A protein surface that mixes exposed hydrocarbon with hydroxyls, backbone groups and charges poses a double problem: a partner must cover the nonpolar parts while replacing the hydrogen bonds that the polar parts made with water. Here the surface belonged to a sulfurtransferase from Oceanospirillaceae, and the partner was a nanobody. All structures and outcomes were computed, and none was tested experimentally.

Target sequence: MAKHDKTMTKAITLEVDNDGFLLNHFNWNEDIAQQLAENEGIDLTQNHWQLIHLIRQFYQEFDISPAMRPLTKYIKLHLGPEQASSIYLMQLFPQSPAKYLAKIAGLPRPENCL

Starting nanobody: QLQLVESGGGLVQAGGSLRLSCTASGSATVWGWFRQGPGKEREFVAVIFGRSGTTYYVDSVKGRFTISRDNAKNTLYLQMNSLKSEDTAVYYCAAEKYDDSDEIYWGKGTRVTVSS

The two are predicted to dock like this:
């Protein structure tokens, strides 16, 4: 479970696993999201925040972090086809958009087989 | 199936210019360039949306690189100016379609080497 050996940052303490995922996703807030993004070298813009809140909405509805296909379908439904582009998402969340978006949104690691 | 073929790579001195081309076997709705430097993961460079014409660039190339396309020829371009040694990479063309395909189609890549 969470350990007392917490990473000291400014006014907040992060308890994350070895891959940087928040151990207790129910303790997430936007200040924690900012710190998670800084740890990944990502500067959050309004386009990032739009997606962060949307994936947390997905999680509230389906009780699971979306893999890439459910993620892009959900984005397309709620925001539109340009925002659902995998190329566009890689511009915001390099390498693995579903993984890094879930991480910064304080959600569990998405399943790789989905 | 969408096939993409890049061309235009080569050896160029720092400060120089190069234009990459990518010819597609059909149309797409989103086009991009990615690059992979030695020992690094493939990284995003630029994207252009076919309908809106909106573009985005990675910060390290903004102001130096321009993505564009010729719809009639199904050809994507990357104009690279003020090249730096860190731009040395294999450059990949990428494309997507709106038709609920979530697959990115990739070219084989073209090598760009920037010498001092």
């Amino acid at each position: 479970m969470a350990k007392h050996d917490k990473t000291m940052t400014k006014a907040i303490t992060l308890e994350v696993d070895n891959d940087g995922f928040l151990l207790n996703h129910f303790n997430w807030n936007e200040d924690i999201a900012q710190q998670l993004a800084e740890n990944e070298g990502i500067d959050l813009t309004q386009n990032h925040w739009q997606l962060i809140h949307l994936i947390r909405q997905f999680y509230q509805e389906f009780d699971i972090s979306p893999a890439m296909r459910p993620l892009t379908k959900y984005i397309k439904l709620h925001l539109g086809p340009e925002q659902a582009s995998s190329i566009y998402l890689m511009q915001l969340f390099p390498q693995s958009p579903a993984k890094y978006l879930a991480k910064i949104a304080g959600l569990p690691r998405p399943e790789n087989c989905l | 199936q969408l096939q993409l073929v890049e061309s235009g790579g080569g050896l160029v001195q720092a400060g120089g210019s190069l234009r990459l081309s990518c010819t597609a076997s059909g149309s797409a709705t989103v086009w991009g360039w990615f690059r992979q430097g030695p020992g690094k993961e493939r990284e995003f460079v630029a994207v252009i949306f076919g309908r809106s014409g909106t573009t985005y660039y990675v910060d390290s190339v903004k102001g130096r690189f321009t993505i564009s396309r010729d719809n009639a020829k199904n050809t994507l371009y990357l104009q690279m100016n003020s090249l730096k040694s860190e731009d040395t990479a294999v450059y990949y063309c990428a494309a997507e379609k709106y038709d609920d395909s979530d697959e990115i189609y990739w070219g084989k890549g073209t090598r760009v080497t920037v010498s001092s």

Residues are numbered sequentially along each chain, without an antibody numbering scheme.

The first round changed the nanobody's Glu96 to Leu and Asp100 to Tyr, giving a far poorer predicted binder. Glu96 had hydrogen-bonded to target Ser85 and the backbone of Ser86 and Ile87, whereas Asp100 had no stable contact. The variant could not be placed reliably on the target. Leucine's inability to make those bonds was a plausible cause, although the substitutions were not separated.

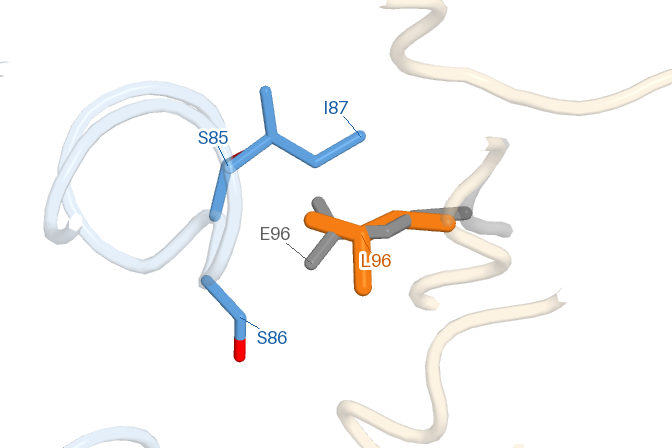
Glu96 to Leu, laid onto the earlier pose, with the old side chain gray, the new one orange and target Ser85, Ser86 and Ile87 blue. In every panel, a dashed line is a polar contact in that particular model; the discussion ignores those that don't recur across predictions.

Arg51 to Ser, again in the starting design, had a positive predicted effect, and this variant became the current lead. Arginine had no steady partner, and serine only grazed target Glu82, so the contacts did not explain the gain.

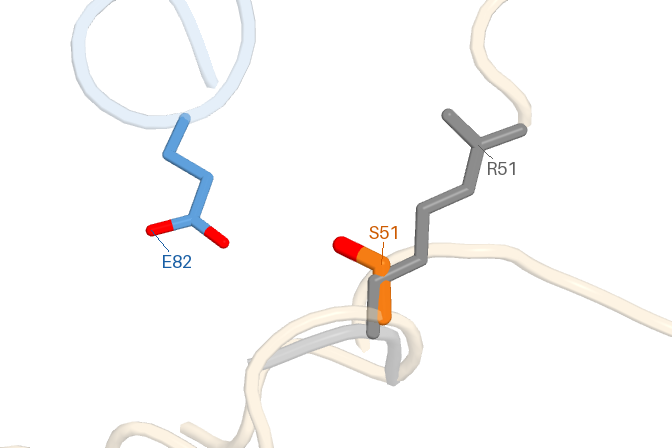
Arg51 to Ser beside target Glu82.

Thr29 to Val made a poorer predicted binder and was set aside. A methyl replaced a hydroxyl, but neither residue engaged the target consistently, leaving the cause unclear.

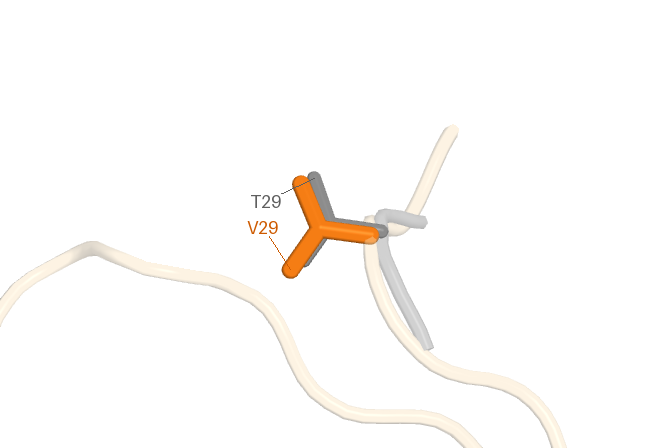
Thr29 to Val, with no target residue near enough to draw.

Phe49 to Pro with Ser51 to Gly had a strongly negative predicted effect. Phe49 had rested against target Glu82, Ser85 and Tyr88, and no dependable pose emerged for the variant. Losing the ring may have mattered, as may the backbone effects of rigid proline and flexible glycine.

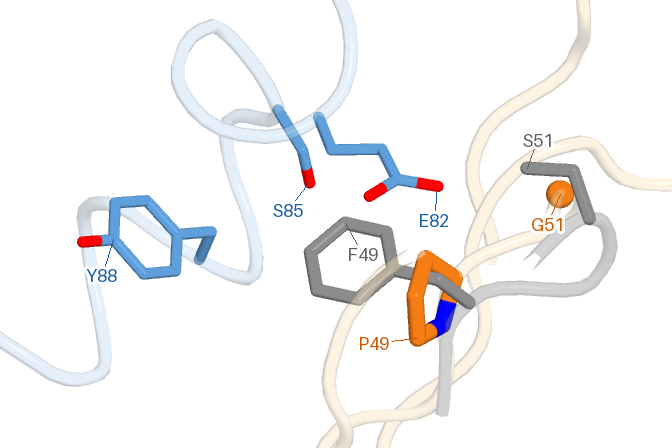
Phe49 to Pro and Ser51 to Gly, with target Glu82, Ser85 and Tyr88.

The next round paired Thr29 to Val with Ser101 to Leu, producing a better predicted binder that became the current lead. Ser101 had merely brushed target Arg69. Leu101 lay against Lys76, Pro81, Ala84 and Ser85, and its backbone hydrogen-bonded to both the backbone and side chain of Ser86. Val29 still lacked a steady contact and had been unfavorable alone, so the gain pointed to leucine, whose hydrocarbon probably helped seat the loop.

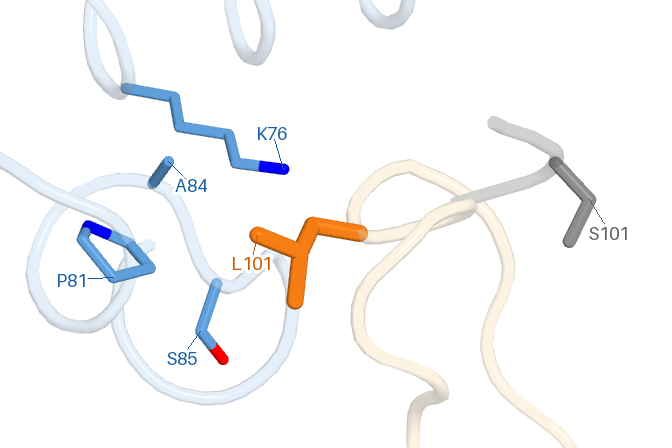
Ser101 to Leu, with the old binder laid onto the new pose, among target Lys76, Pro81, Ala84 and Ser85.

Phe49 to Lys gave a much poorer predicted binder. Lysine still touched target Glu82 and Tyr88 and added a hydrogen bond to the Glu82 backbone, while nanobody Phe44 lost contact with target Ile87. The new bond may not have repaid the cost of partly burying a charge where a nonpolar ring had been.

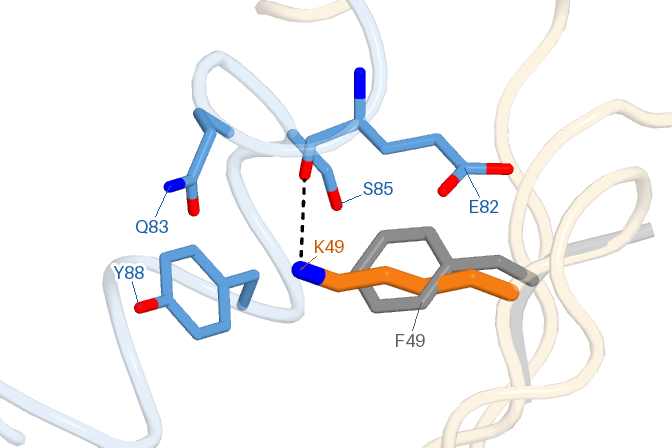
Phe49 to Lys near target Glu82, Gln83, Ser85 and Tyr88.

For Phe49 to Leu together with Glu96 to Asn, the predicted effect was positive, and both entered the current lead. Leu49 preserved the contacts with target Glu82 and Tyr88. The shorter, neutral Asn96 kept glutamate's hydrogen bonds and added one to the Ser86 side chain. The nanobody backbone from Gly50 to Ser52 also bonded to Glu82, although some contact with target Gln95 was lost, as was that of Phe44 with Ile87. Satisfying polar groups without burying a charge may have helped, but neither substitution could be credited alone.

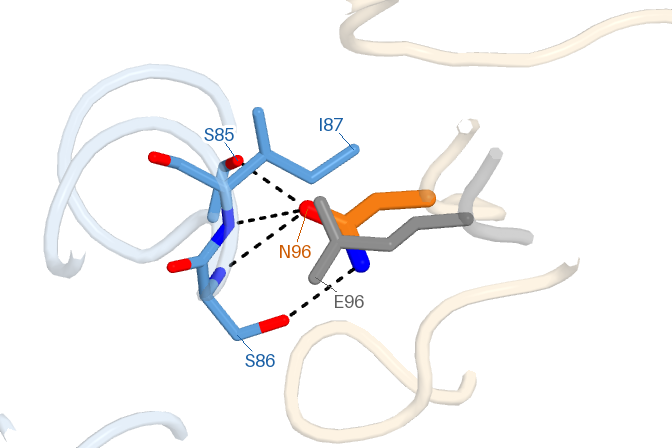
Glu96 to Asn beside target Ser85, Ser86 and Ile87.

Leu101 to Pro yielded a poorer predicted binder. Proline retained the backbone bonds to target Ser86 but no longer reached Lys76 or Pro81. A new salt bridge between nanobody Asp100 and target Arg69 apparently did not make up for the lost coverage.

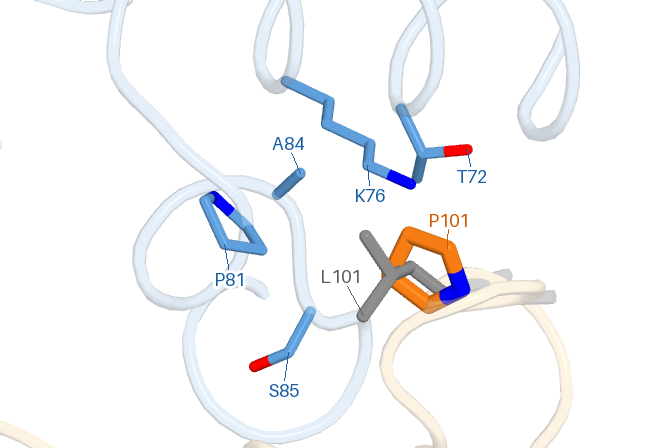
Leu101 to Pro among target Thr72, Lys76, Pro81, Ala84 and Ser85.

The predicted effect of Asn96 to Gln was strongly negative. Glutamine made the same contacts with target Ser85, Ser86 and Ile87, so these offered no explanation. Its extra methylene may have required a strained fit to reach the same partners.

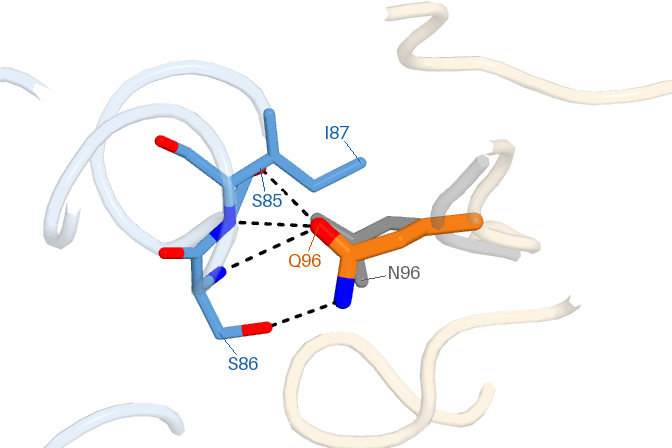
Asn96 to Gln with target Ser85, Ser86 and Ile87.

Combining Ser51 to Thr with Ile104 to Phe produced a far poorer predicted binder. Thr51 added packing against target Glu82, and Phe104 reached Met90 as well as isoleucine's partners, Ser86 and Ile87. Meanwhile, the backbone of nanobody Tyr98 lost its hydrogen bond to target Lys76. Added bulk may have shifted the fit, though either substitution could have been responsible.

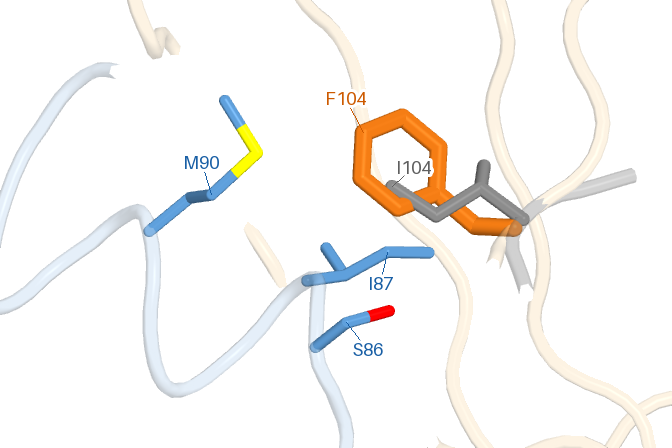
Ile104 to Phe near target Ser86, Ile87 and Met90.

Gly50 to Ser with Ser51 to Arg had an essentially neutral predicted effect, and the current lead stood. Both positions still bonded to target Glu82 through the backbone, which may explain why different side chains were tolerated.

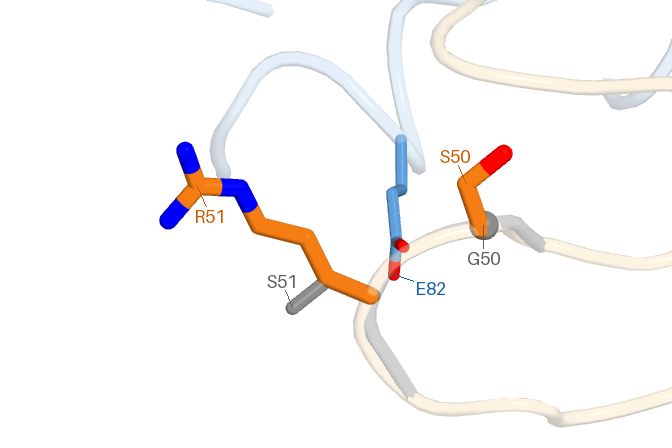
Gly50 to Ser and Ser51 to Arg beside target Glu82.

Changing Asn96 to Val had a negative predicted effect. Valine stayed against target Ser85 and Ile87 but gave up all of asparagine's hydrogen bonds, and the bond from nanobody Tyr98 to target Lys76 also disappeared. Unpaired polar groups probably contributed, although glutamine had kept the bonds and fared worse.

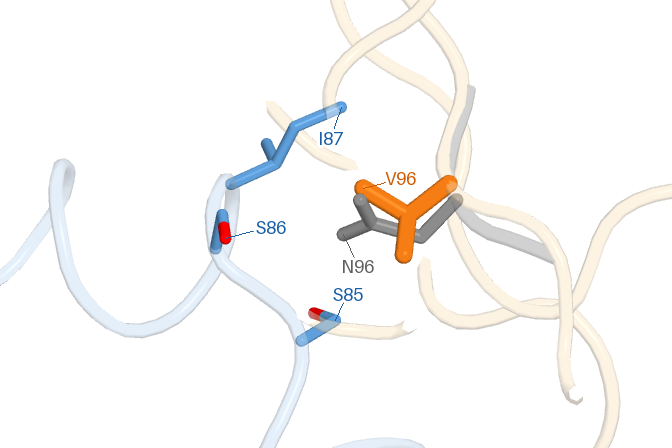
Asn96 to Val with target Ser85, Ser86 and Ile87.

With Ile104 to His, the nanobody became a much poorer predicted binder. Histidine gained a hydrogen bond to target Ser86 and contact with Met90, but nanobody Asn96 lost its bonds to the backbone of Ser86 and Ile87. The ring seemed to make its own contacts at a neighbor's expense.

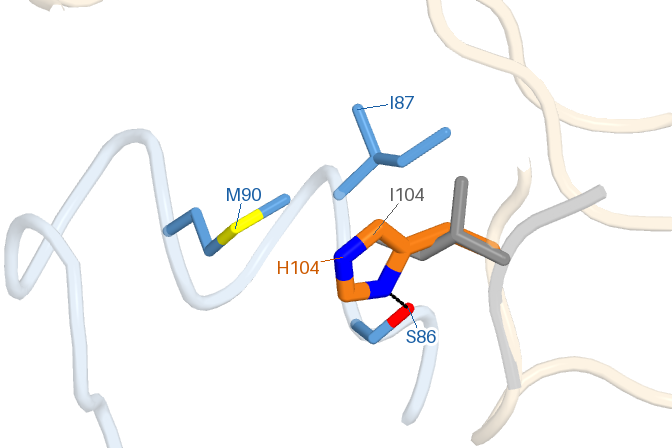
Ile104 to His near target Ser86, Ile87 and Met90.

Returning Leu101 to Ser made a poorer predicted binder. The backbone bonds to target Ser86 survived, but packing shrank to Ala84 alone. As with proline, this suggested that leucine's nonpolar reach mattered beyond its backbone bonding.

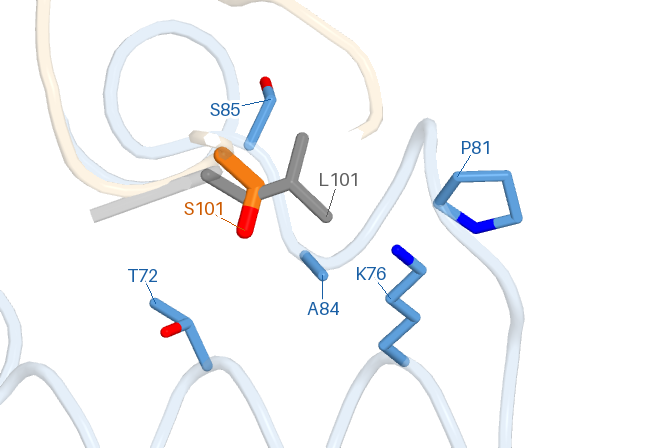
Leu101 to Ser among target Thr72, Lys76, Pro81, Ala84 and Ser85.

A round joining Ser51 to Arg with Asn96 to Gln had a large negative predicted effect. Both positions kept their hydrogen bonds, while nanobody Asp102 ceased packing against target Arg69 and Thr72. Gln96 alone had already caused a large decline, so it was probably sufficient here.

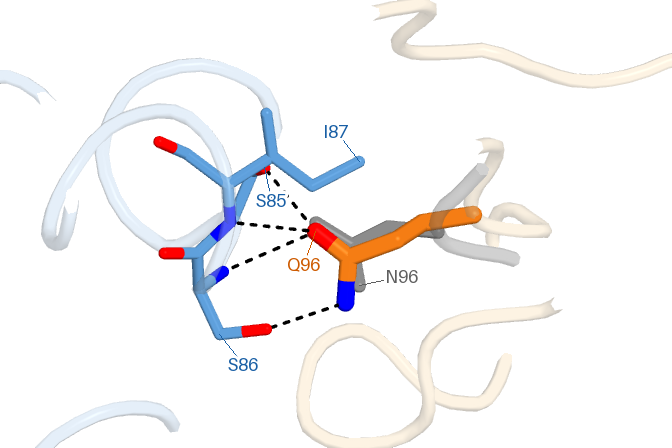
Asn96 to Gln beside target Ser85, Ser86 and Ile87.

Val30 to Leu resulted in a far poorer predicted binder. Valine had touched target Glu82, Ser85 and Ile87; leucine, though larger, lost Ile87. Nanobody Leu49 also parted from target Tyr88, and Asn96 lost its bond to the Ile87 backbone. The longer side chain may have wedged open a closely fitted region.

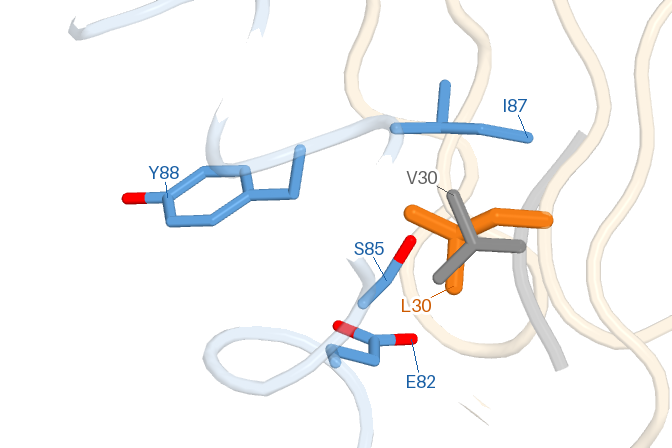
Val30 to Leu with target Glu82, Ser85, Ile87 and Tyr88.

When Val29 to Lys accompanied Asn96 to Thr, the predicted effect was strongly negative. In the current lead Val29 had come to rest on target Pro81 and Glu82, whereas lysine found no lasting partner. Thr96 kept only its packing against Ile87, and nanobody Tyr98 came away from target Lys76 and Pro81. The decline could not be apportioned between the substitutions.

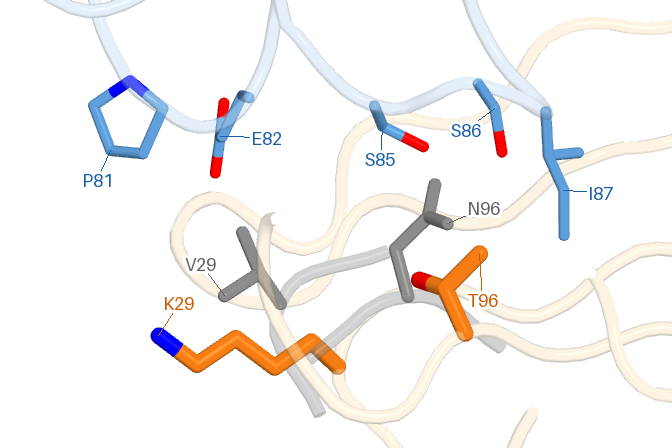
Asn96 to Thr and Val29 to Lys, with target Pro81, Glu82, Ser85, Ser86 and Ile87.

Asp99 to Tyr left predicted binding about the same and was not retained. Either residue only skimmed target Lys76, consistent with a position at the margin of the interface.

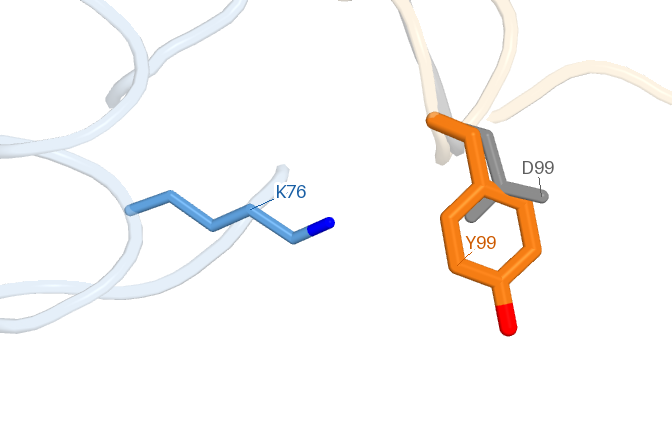
Asp99 to Tyr near target Lys76.

The best design carried Thr29 to Val, Phe49 to Leu, Arg51 to Ser, Glu96 to Asn and Ser101 to Leu. It was a far better predicted binder than the starting nanobody, and its interface was modelled with confidence.

Final sequence: QLQLVESGGGLVQAGGSLRLSCTASGSAVVWGWFRQGPGKEREFVAVILGSSGTTYYVDSVKGRFTISRDNAKNTLYLQMNSLKSEDTAVYYCAANKYDDLDEIYWGKGTRVTVSS

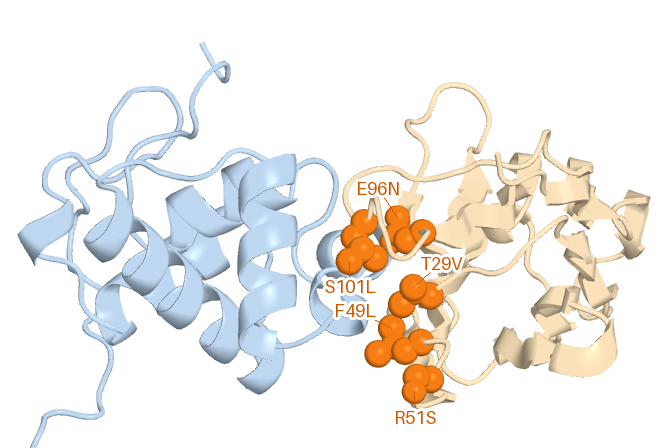
The final complex, with the target pale blue, the binder pale orange and the side chains that differ from the start as orange spheres.

The predictions favored a compact polar center with closely fitted nonpolar surroundings. At the center, nanobody Asn96 hydrogen-bonded to the target segment from Ser85 to Ile87. Around it, nanobody Val30, Phe34, Val47 and Ile104 enclosed target Ile87. Position 49 suited leucine or phenylalanine against target Tyr88, and position 101 suited leucine, which reached target Lys76 and Pro81 while its backbone paired with Ser86. The nanobody backbone at positions 50 to 52 held target Glu82, while Tyr98 and Asp102 engaged target Lys76 and Arg69, respectively.

Some variation was tolerated at nanobody positions 50, 51 and 99. The predictions argued against glutamine or valine at 96, lysine at 49, shorter side chains at 101, and extra bulk at 30 or, probably, 104. An added hydrogen bond or salt bridge was no guarantee of better predicted binding, particularly when existing contacts gave way as it formed.